# Tuning a minibinder against GTP cyclohydrolase

The surface this binder covered on a Streptococcaceae GTP cyclohydrolase combined a helix bearing tyrosines, neighboring loops, and strands carrying both greasy and charged side chains. The binder, 87 residues long, met it with two helices, a short strand and connecting loops.

Target sequence: MAFEQTNGRYASFGVVTSLPGEVIDSFWYVIDHYLKGVIPLKSVIRFSIKNRRGKITLVFSQEGYKNVLAVDLSSRFDPFYPSTILVMDKQGKETITLPDEVTLL

Starting binder: QKEIEKILEKLAERYLKDPGELVDGVFVELFGNEKEFEKTSDELEDPREEVVKVLKKAKGQKGVSKKVRKAVKKFFSKNLEILKKYQ

Co-folded model of the target and the binder:
Amino acid sequence: MAFEQTNGRYASFGVVTSLPGEVIDSFWYVIDHYLKGVIPLKSVIRFSIKNRRGKITLVFSQEGYKNVLAVDLSSRFDPFYPSTILVMDKQGKETITLPDEVTLL
Amino acid sequence: QKEIEKILEKLAERYLKDPGELVDGVFVELFGNEKEFEKTSDELEDPREEVVKVLKKAKGQKGVSKKVRKAVKKFFSKNLEILKKYQ
């Protein structure tokens, strides 16, 4: 299972330039406090940033998992935020990135 | 599905122990993929707020009380009811 041994956490250029630090921190908080030990996490996990009554709702999904998990954040929604965020774990290097920043074959 | 109900109880337990203020609520539309989430989320808004109110009042309590378990089960039942409308 991924995200079990964290050796470093990083945010891509696109994420750092498009999301405030409070929102970036919220992704790590959700992973650590609500996903680890509750859902078996794969090496690539996906979040949609949704507007619920002016605040951000993160909708978690991953390939091969049949359900989604929605988490309501206290941060306000901004329509200029990216709609989709990927979080990847490569042997303990955990990176928040945009889908178009992923160099996968 | 009893597996999903157990996940909801784990999420409720995590929320009750949470010292932070970054998360307003953690309750979750359960039986769908993201497309079903989009179709059902408006109808689940009031049931979701109801369970969140119970969780917020219980924050700081040790363990998951009967009141919290009842609220989680009620939300789960409502979620199923709404999803059946889109079968």

Every structure and every verdict on binding here was computed, not measured. A script chose the swaps, always in the binder, and each step was built on and compared with the running best.

## Step 1

L30F changed a strand residue whose backbone hydrogen-bonded to target N67. R48K changed a second-helix arginine that paired with target D72 and lay against the like-charged R52.

The pair was flagged for a large predicted affinity loss. No reliable complex emerged, and neither swap could be singled out.

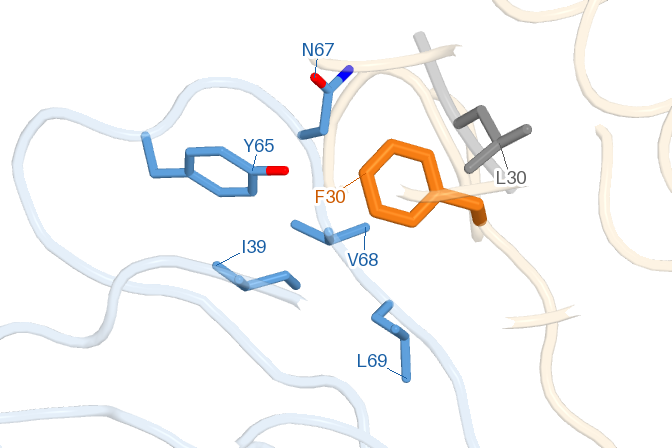
L30F near target N67 and L69, with the old side chain gray, the new one orange and target residues blue. Dashes in these pictures mark polar contacts in a single prediction; a bond that most other predictions lack is treated as absent in the text.

## Step 2

I7E, G25P, L30P and E34D came together. I7 grazed target V38, G25 and L30 made backbone bonds to target D72 and N67, and E34 formed salt bridges with target R46 and K50.

With these introduced, modelled binding weakened sharply, and the docking became uncertain. Proline lacks a backbone NH, so it may have disrupted the backbone pairing.

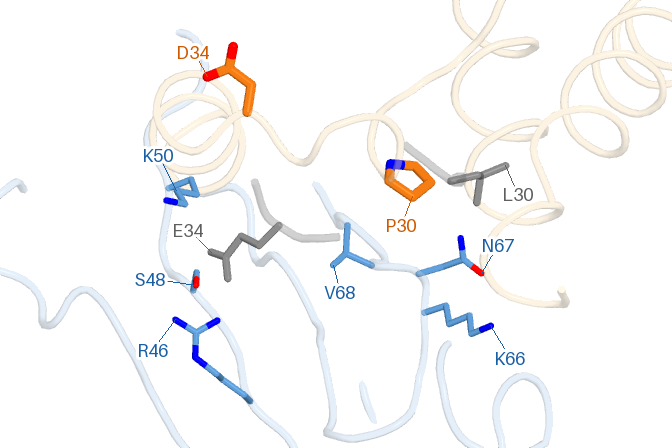
E34D and L30P, overlaid on the earlier pose, near target R46, K50 and N67.

## Step 3

This step combined D18F, F31W, F37H and E38L. D18 hydrogen-bonded to target Y29 and Y34, F31 brushed N67, F37 rested on R52, V59 and A70, and E38 paired with K50.

Predicted affinity went far down, with no dependable pose. Removing two acidic contacts while making F37 more polar plausibly cost too much.

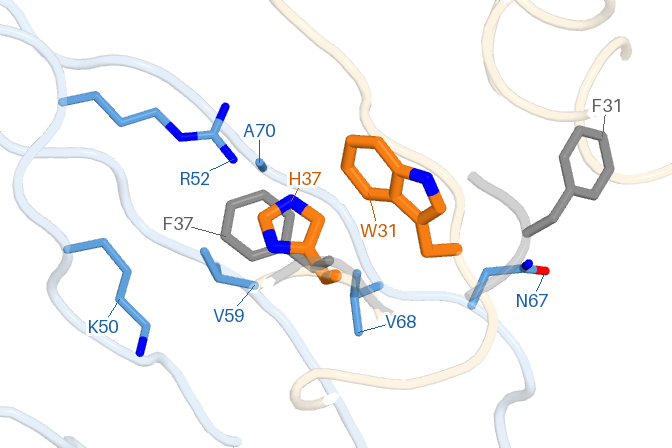
F37H and F31W near target R52, V59, N67 and A70.

## Step 4

V23G and V26N joined L30F and R48K from step 1. Both loop valines leaned on target Y34, and V23 also on Y29 and V71.

The flag was a predicted affinity loss, though milder than in step 1. G23 lost contact and N26 barely reached the target, suggesting that lost greasy packing hurt. F30 sat against target N67 and L69, and K48 kept the D72 bridge, so those two swaps did not preclude docking.

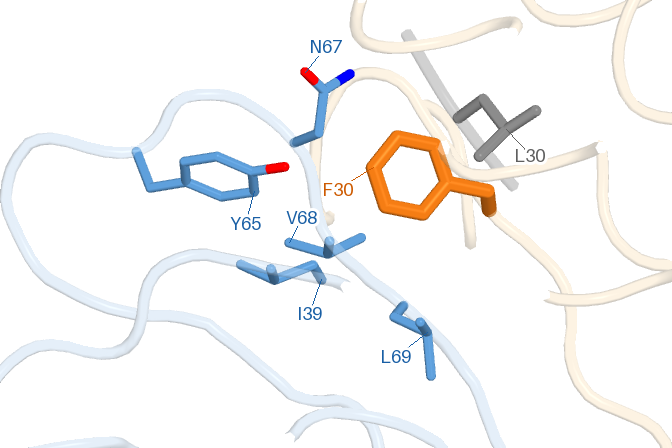
L30F near target Y65, N67 and L69.

## Step 5

The swaps were L11I, G25E, F37A and E45K. L11 nestled against target Y34, V38 and L69, G25 bonded to D72's backbone, F37 covered V59 and A70, and E45 paired with R53.

Binding was expected to weaken greatly, and no trustworthy complex formed. Possible causes included the missing ring and the like charges placed near target D72 and R53.

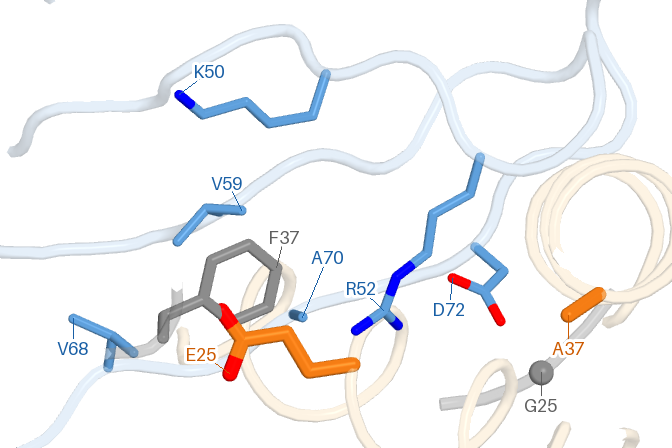
F37A and G25E, overlaid on the earlier pose, near target V59, A70 and D72.

## Step 6

Next came G20V, V23H, V28W and E49Q. G20 skimmed target Y29, V23 touched both tyrosines, V28 lay on L69 and A70, and E49 paired with R53.

Predicted affinity fell steeply, leaving the placement unresolved. Tryptophan may have been too large for valine's spot on the strand.

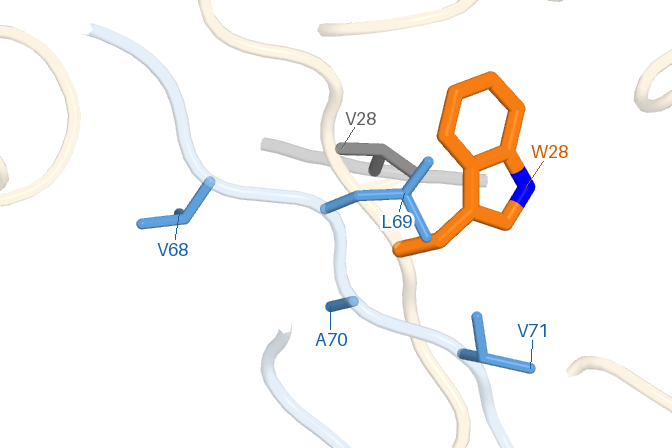
V28W, overlaid on the earlier pose, near target L69, A70 and V71.

## Step 7

I7G, L11E, L22Y and F37H were combined. I7 lay at the interface's fringe, L22 touched target Y29 and S74, and L11 and F37 filled their greasy patches.

The set drew a flag for a large predicted loss and had no convincing pose. Burying glutamate among target Y34, V38 and L69 was one likely cost.

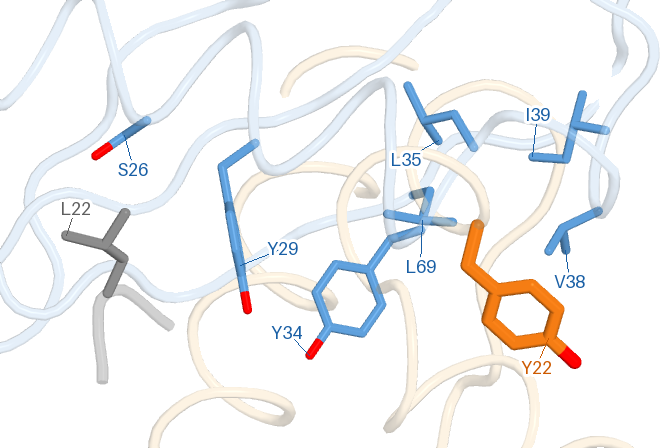
L22Y, overlaid on the earlier pose, near target Y29 and Y34.

## Step 8

This step made R14E, E29D, F37W and E49D. R14 hydrogen-bonded to the backbone of target H33 and K36, E29 and E49 paired with R52 and R53, and F37 covered V59.

Modelled binding became much weaker, with no settled complex. Glutamate cannot donate arginine's hydrogen bonds, and the shorter acids may have fallen short of their partners.

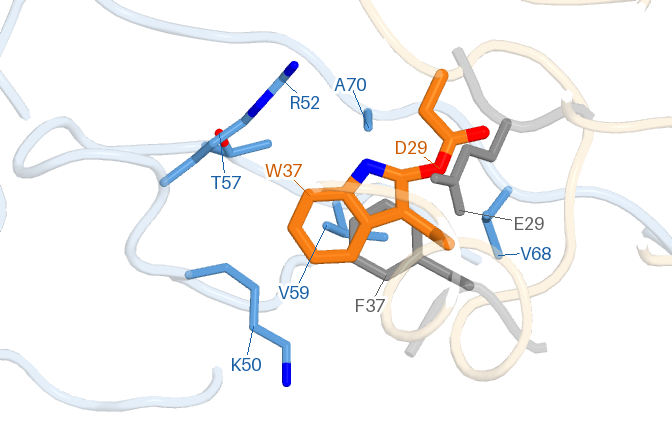
F37W and E29D near target R52, V59 and A70.

## Step 9

E34L and D46G both altered the second helix. E34 engaged target R46, S48 and K50, while D46 had no lasting contact.

Predicted affinity stayed about the same, and the running best was retained. L34 only brushed target S48, and binder Y15 gained packing on target Y34. E34's salt bridges appeared dispensable here, perhaps because exposed ion pairs compete with water.

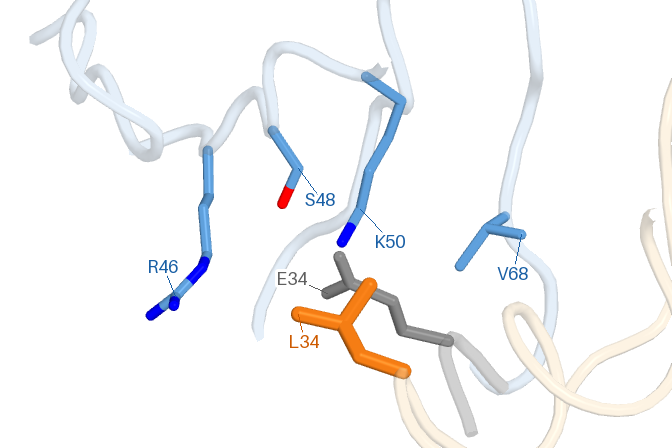
E34L near target R46, S48 and K50.

## Step 10

The swaps were F27N, G32A, E45D and R48K. F27 grazed target A70, G32 bonded to V68's backbone, E45 paired with R53, and R48 with D72.

This time the flag was a predicted affinity gain, and all four entered the running best. N27 hydrogen-bonded to target Y34 and the D72 backbone. A32's backbone bonded to N67, D45 barely reached R53, and K48 still paired with D72. Trading an underused ring for hydrogen bonds may have helped, though no swap was isolated.

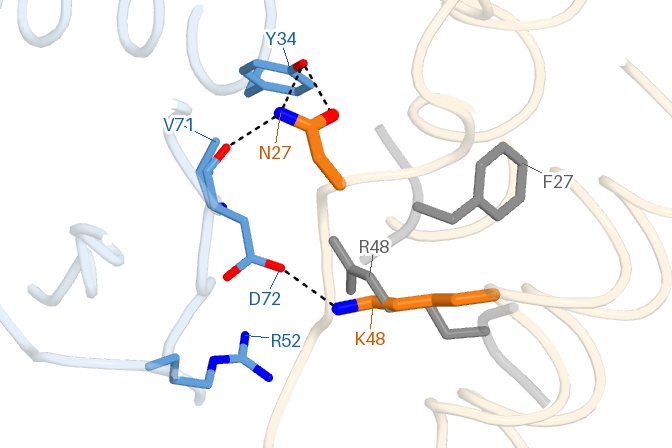
R48K and F27N near target Y34, R52 and D72, with the old binder overlaid on the new pose.

## Step 11

V28I, F31W, D45E and L83N followed. V28 now rested on target Y34 and V71, and F31 bonded along N67 and V68 while covering A70. D45 and L83 lightly touched target R53 and N67.

Binding was predicted to weaken greatly, without a reliable pose. Extra bulk may have crowded the paired strands.

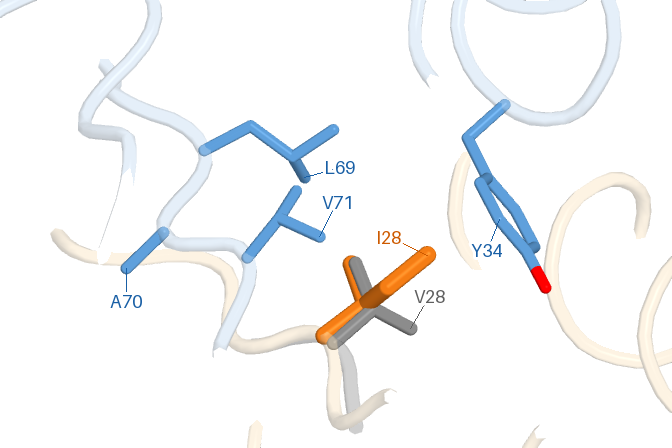
V28I near target Y34, L69 and V71.

## Step 12

A32T and N33T changed the loop after the strand. A32's backbone bonded to target N67, and N33 skimmed K66 and V68.

Predicted affinity dropped sharply. Both threonines made only glancing contact, the N67 bond disappeared, and binder I7 left target V38 and I39. Branched side chains may have strained this turn.

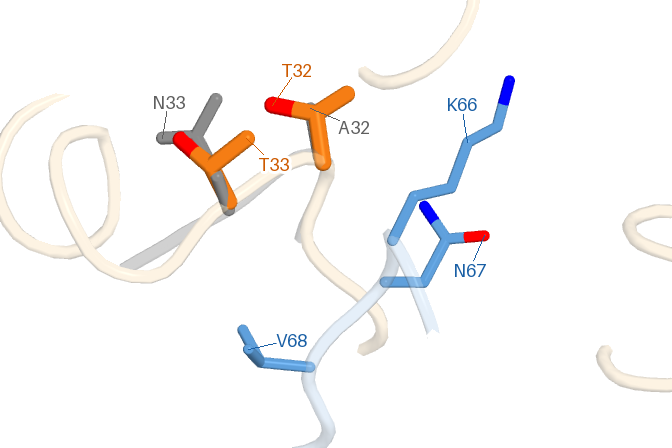
A32T and N33T near target K66, N67 and V68.

## Step 13

R14Q and A32M replaced residues that hydrogen-bonded to the target's H33 backbone and N67, respectively.

The pair was flagged for a large predicted loss, with uncertain docking. Glutamine's shorter reach could have mattered, as could limited room at position 32.

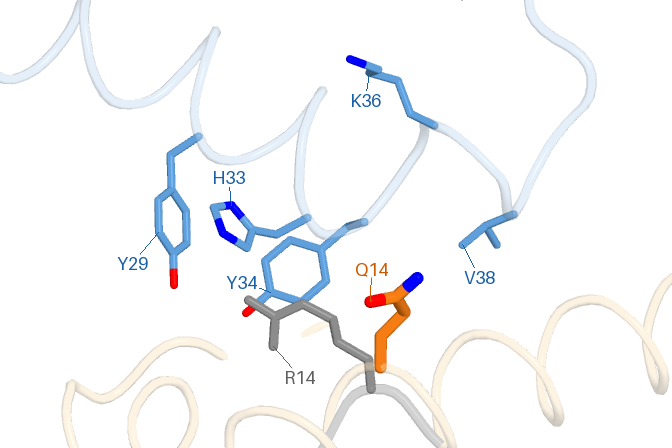
R14Q near target H33, Y34 and K36.

## Step 14

K10I removed a lysine touching target G37 and V38. E34R reversed a charge that engaged target R46 and S48.

With both introduced, expected binding weakened severely, and no credible pose remained. Since leucine had been tolerated at 34, repulsion from target R46 and K50 seemed likelier than a missed salt bridge, although K10I could also have been responsible.

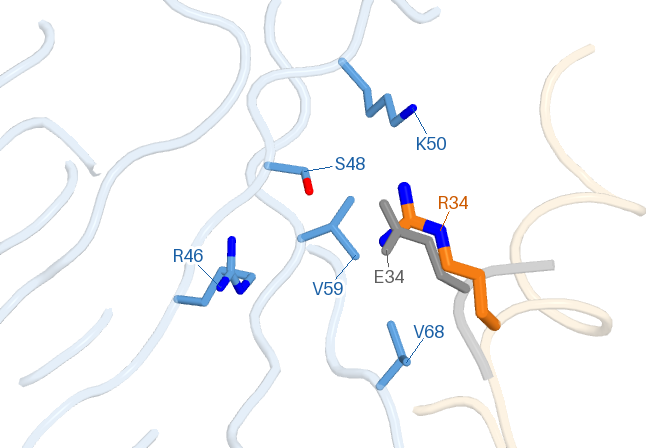
E34R near target R46, S48 and K50.

## Step 15

I4L and E38P altered one residue in each contacting helix. I4 lay against target N67, and E38 paired with K50.

Predicted affinity went far down. L4 barely reached N67, and P38 made no lasting contact. Proline removed the salt bridge and probably distorted the helix.

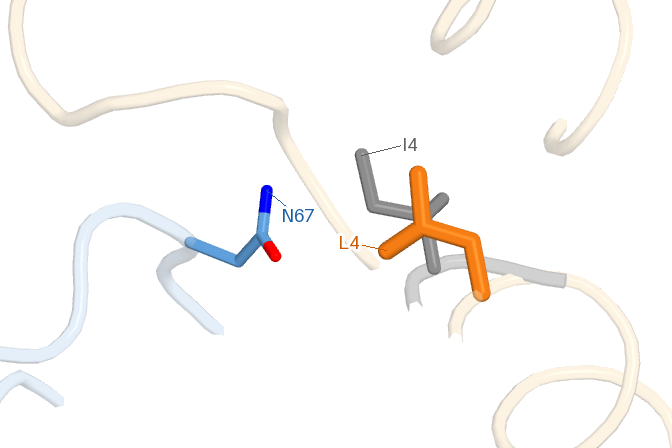
I4L beside target N67.

## Step 16

This step combined K10R, L11R, E34A and K48R. K10 and L11 shared target V38, with L11 also on Y34. Binder E34 and K48 paired with target R46 and D72.

The flag was another large predicted loss, with no stable placement. As in step 7, a charge at position 11 probably suited its greasy surroundings poorly.

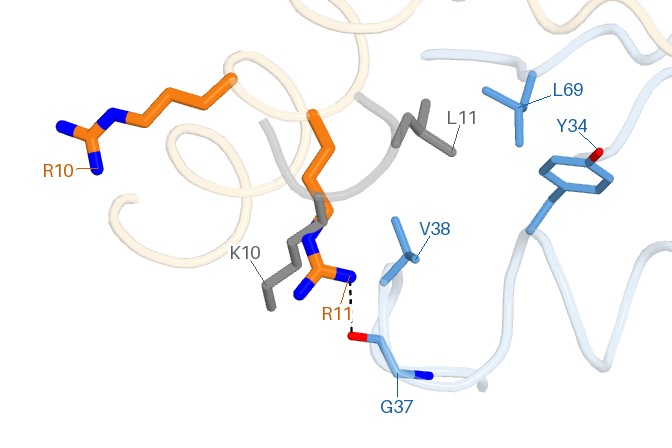
L11R and K10R near target Y34, V38 and L69.

## Step 17

E29S and N33S introduced two serines. E29 paired with target R52 and bonded to A70's backbone, while N33 skimmed K66 and V68.

Modelled binding improved, and both swaps joined the running best. S29 kept the backbone bond, and S33 remained peripheral. Binder D42 picked up target R52, and L11 packed against L69. Smaller side chains may have let the binder settle closer.

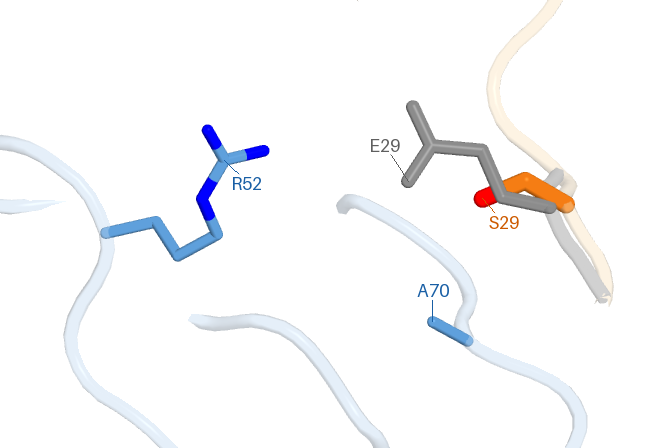
E29S near target R52 and A70.

## Step 18

The swaps were R14Y, L30F, F31N and D42Q. R14 bonded to the target's H33 and K36 backbone, L30 lay on N67 and L69, F31 covered A70, and D42 paired with R52 and R53.

Predicted affinity plunged, and the pose was unreliable. Polar anchors and strand packing changed together, so the cause stayed unclear.

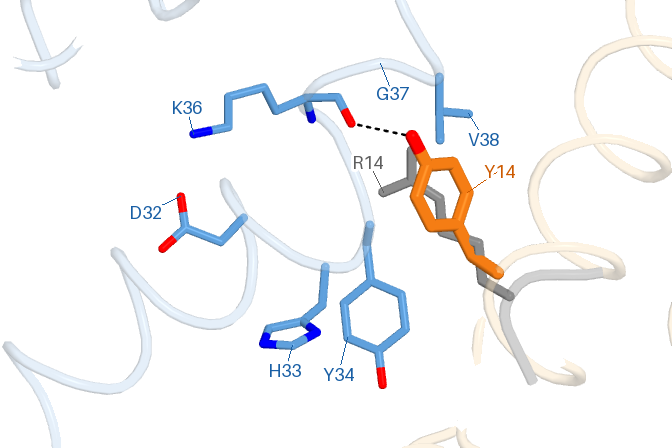
R14Y near target H33, Y34 and K36.

## Step 19

V23G and E49R changed a loop residue and a second-helix residue, neither of which still held a steady target contact.

They were flagged for a predicted affinity gain and carried forward. Neither new residue made steady contact either, although binder R14 gained packing on target H33 and Y34. The contacts did not explain the gain. Unlike in step 4, V23 had no interface packing to lose.

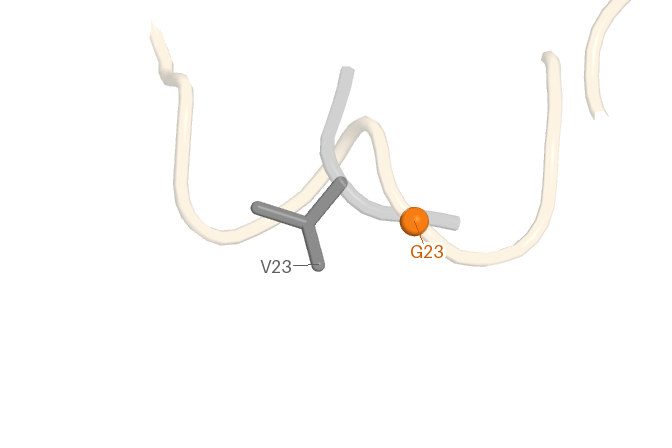
V23G, with no target residue close enough to be drawn.

## What this target wants

The overall best came from step 19 and carried V23G, F27N, E29S, G32A, N33S, E45D, R48K and E49R. Its modelled interface was confident, and its predicted binding far exceeded the starting design's.

Final binder: QKEIEKILEKLAERYLKDPGELGDGVNVSLFASEKEFEKTSDELDDPKREVVKVLKKAKGQKGVSKKVRKAVKKFFSKNLEILKKYQ

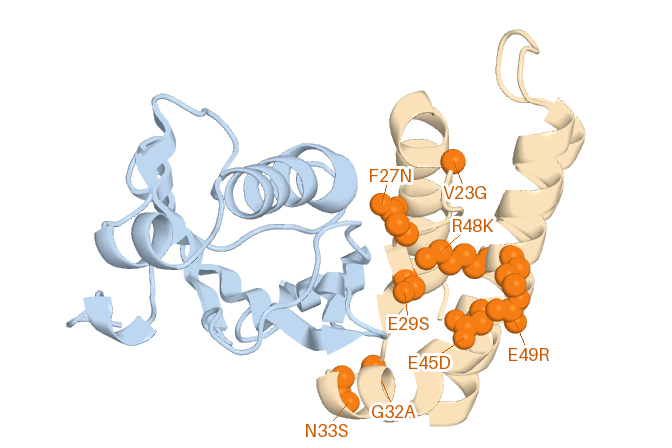
The final complex, with the target pale blue, the binder pale orange and the changed side chains as orange spheres.

Because swaps always came in groups, the lessons for single positions are inferences. The predictions favored a binder strand, residues 28 to 31, running along target V68 to V71, with N27 hydrogen-bonding to target Y34 and D72 and small residues at 29 and 32.

They also favored greasy side chains of about the original size: L11 and V28 against target Y34 and L69, and F37 over V59 and A70. Around these, binder R14 reached the target's H33 and K36 backbone and D18 bonded to Y29. The binder's acidic E38, D42 and D45 faced target K50, R52 and R53, while its K48 met target D72.

The predictions argued against prolines in the contacting strand or helix, charges at 11, extra bulk at 28, 31 or 32, replacing R14 or F37, and a positive charge at 34.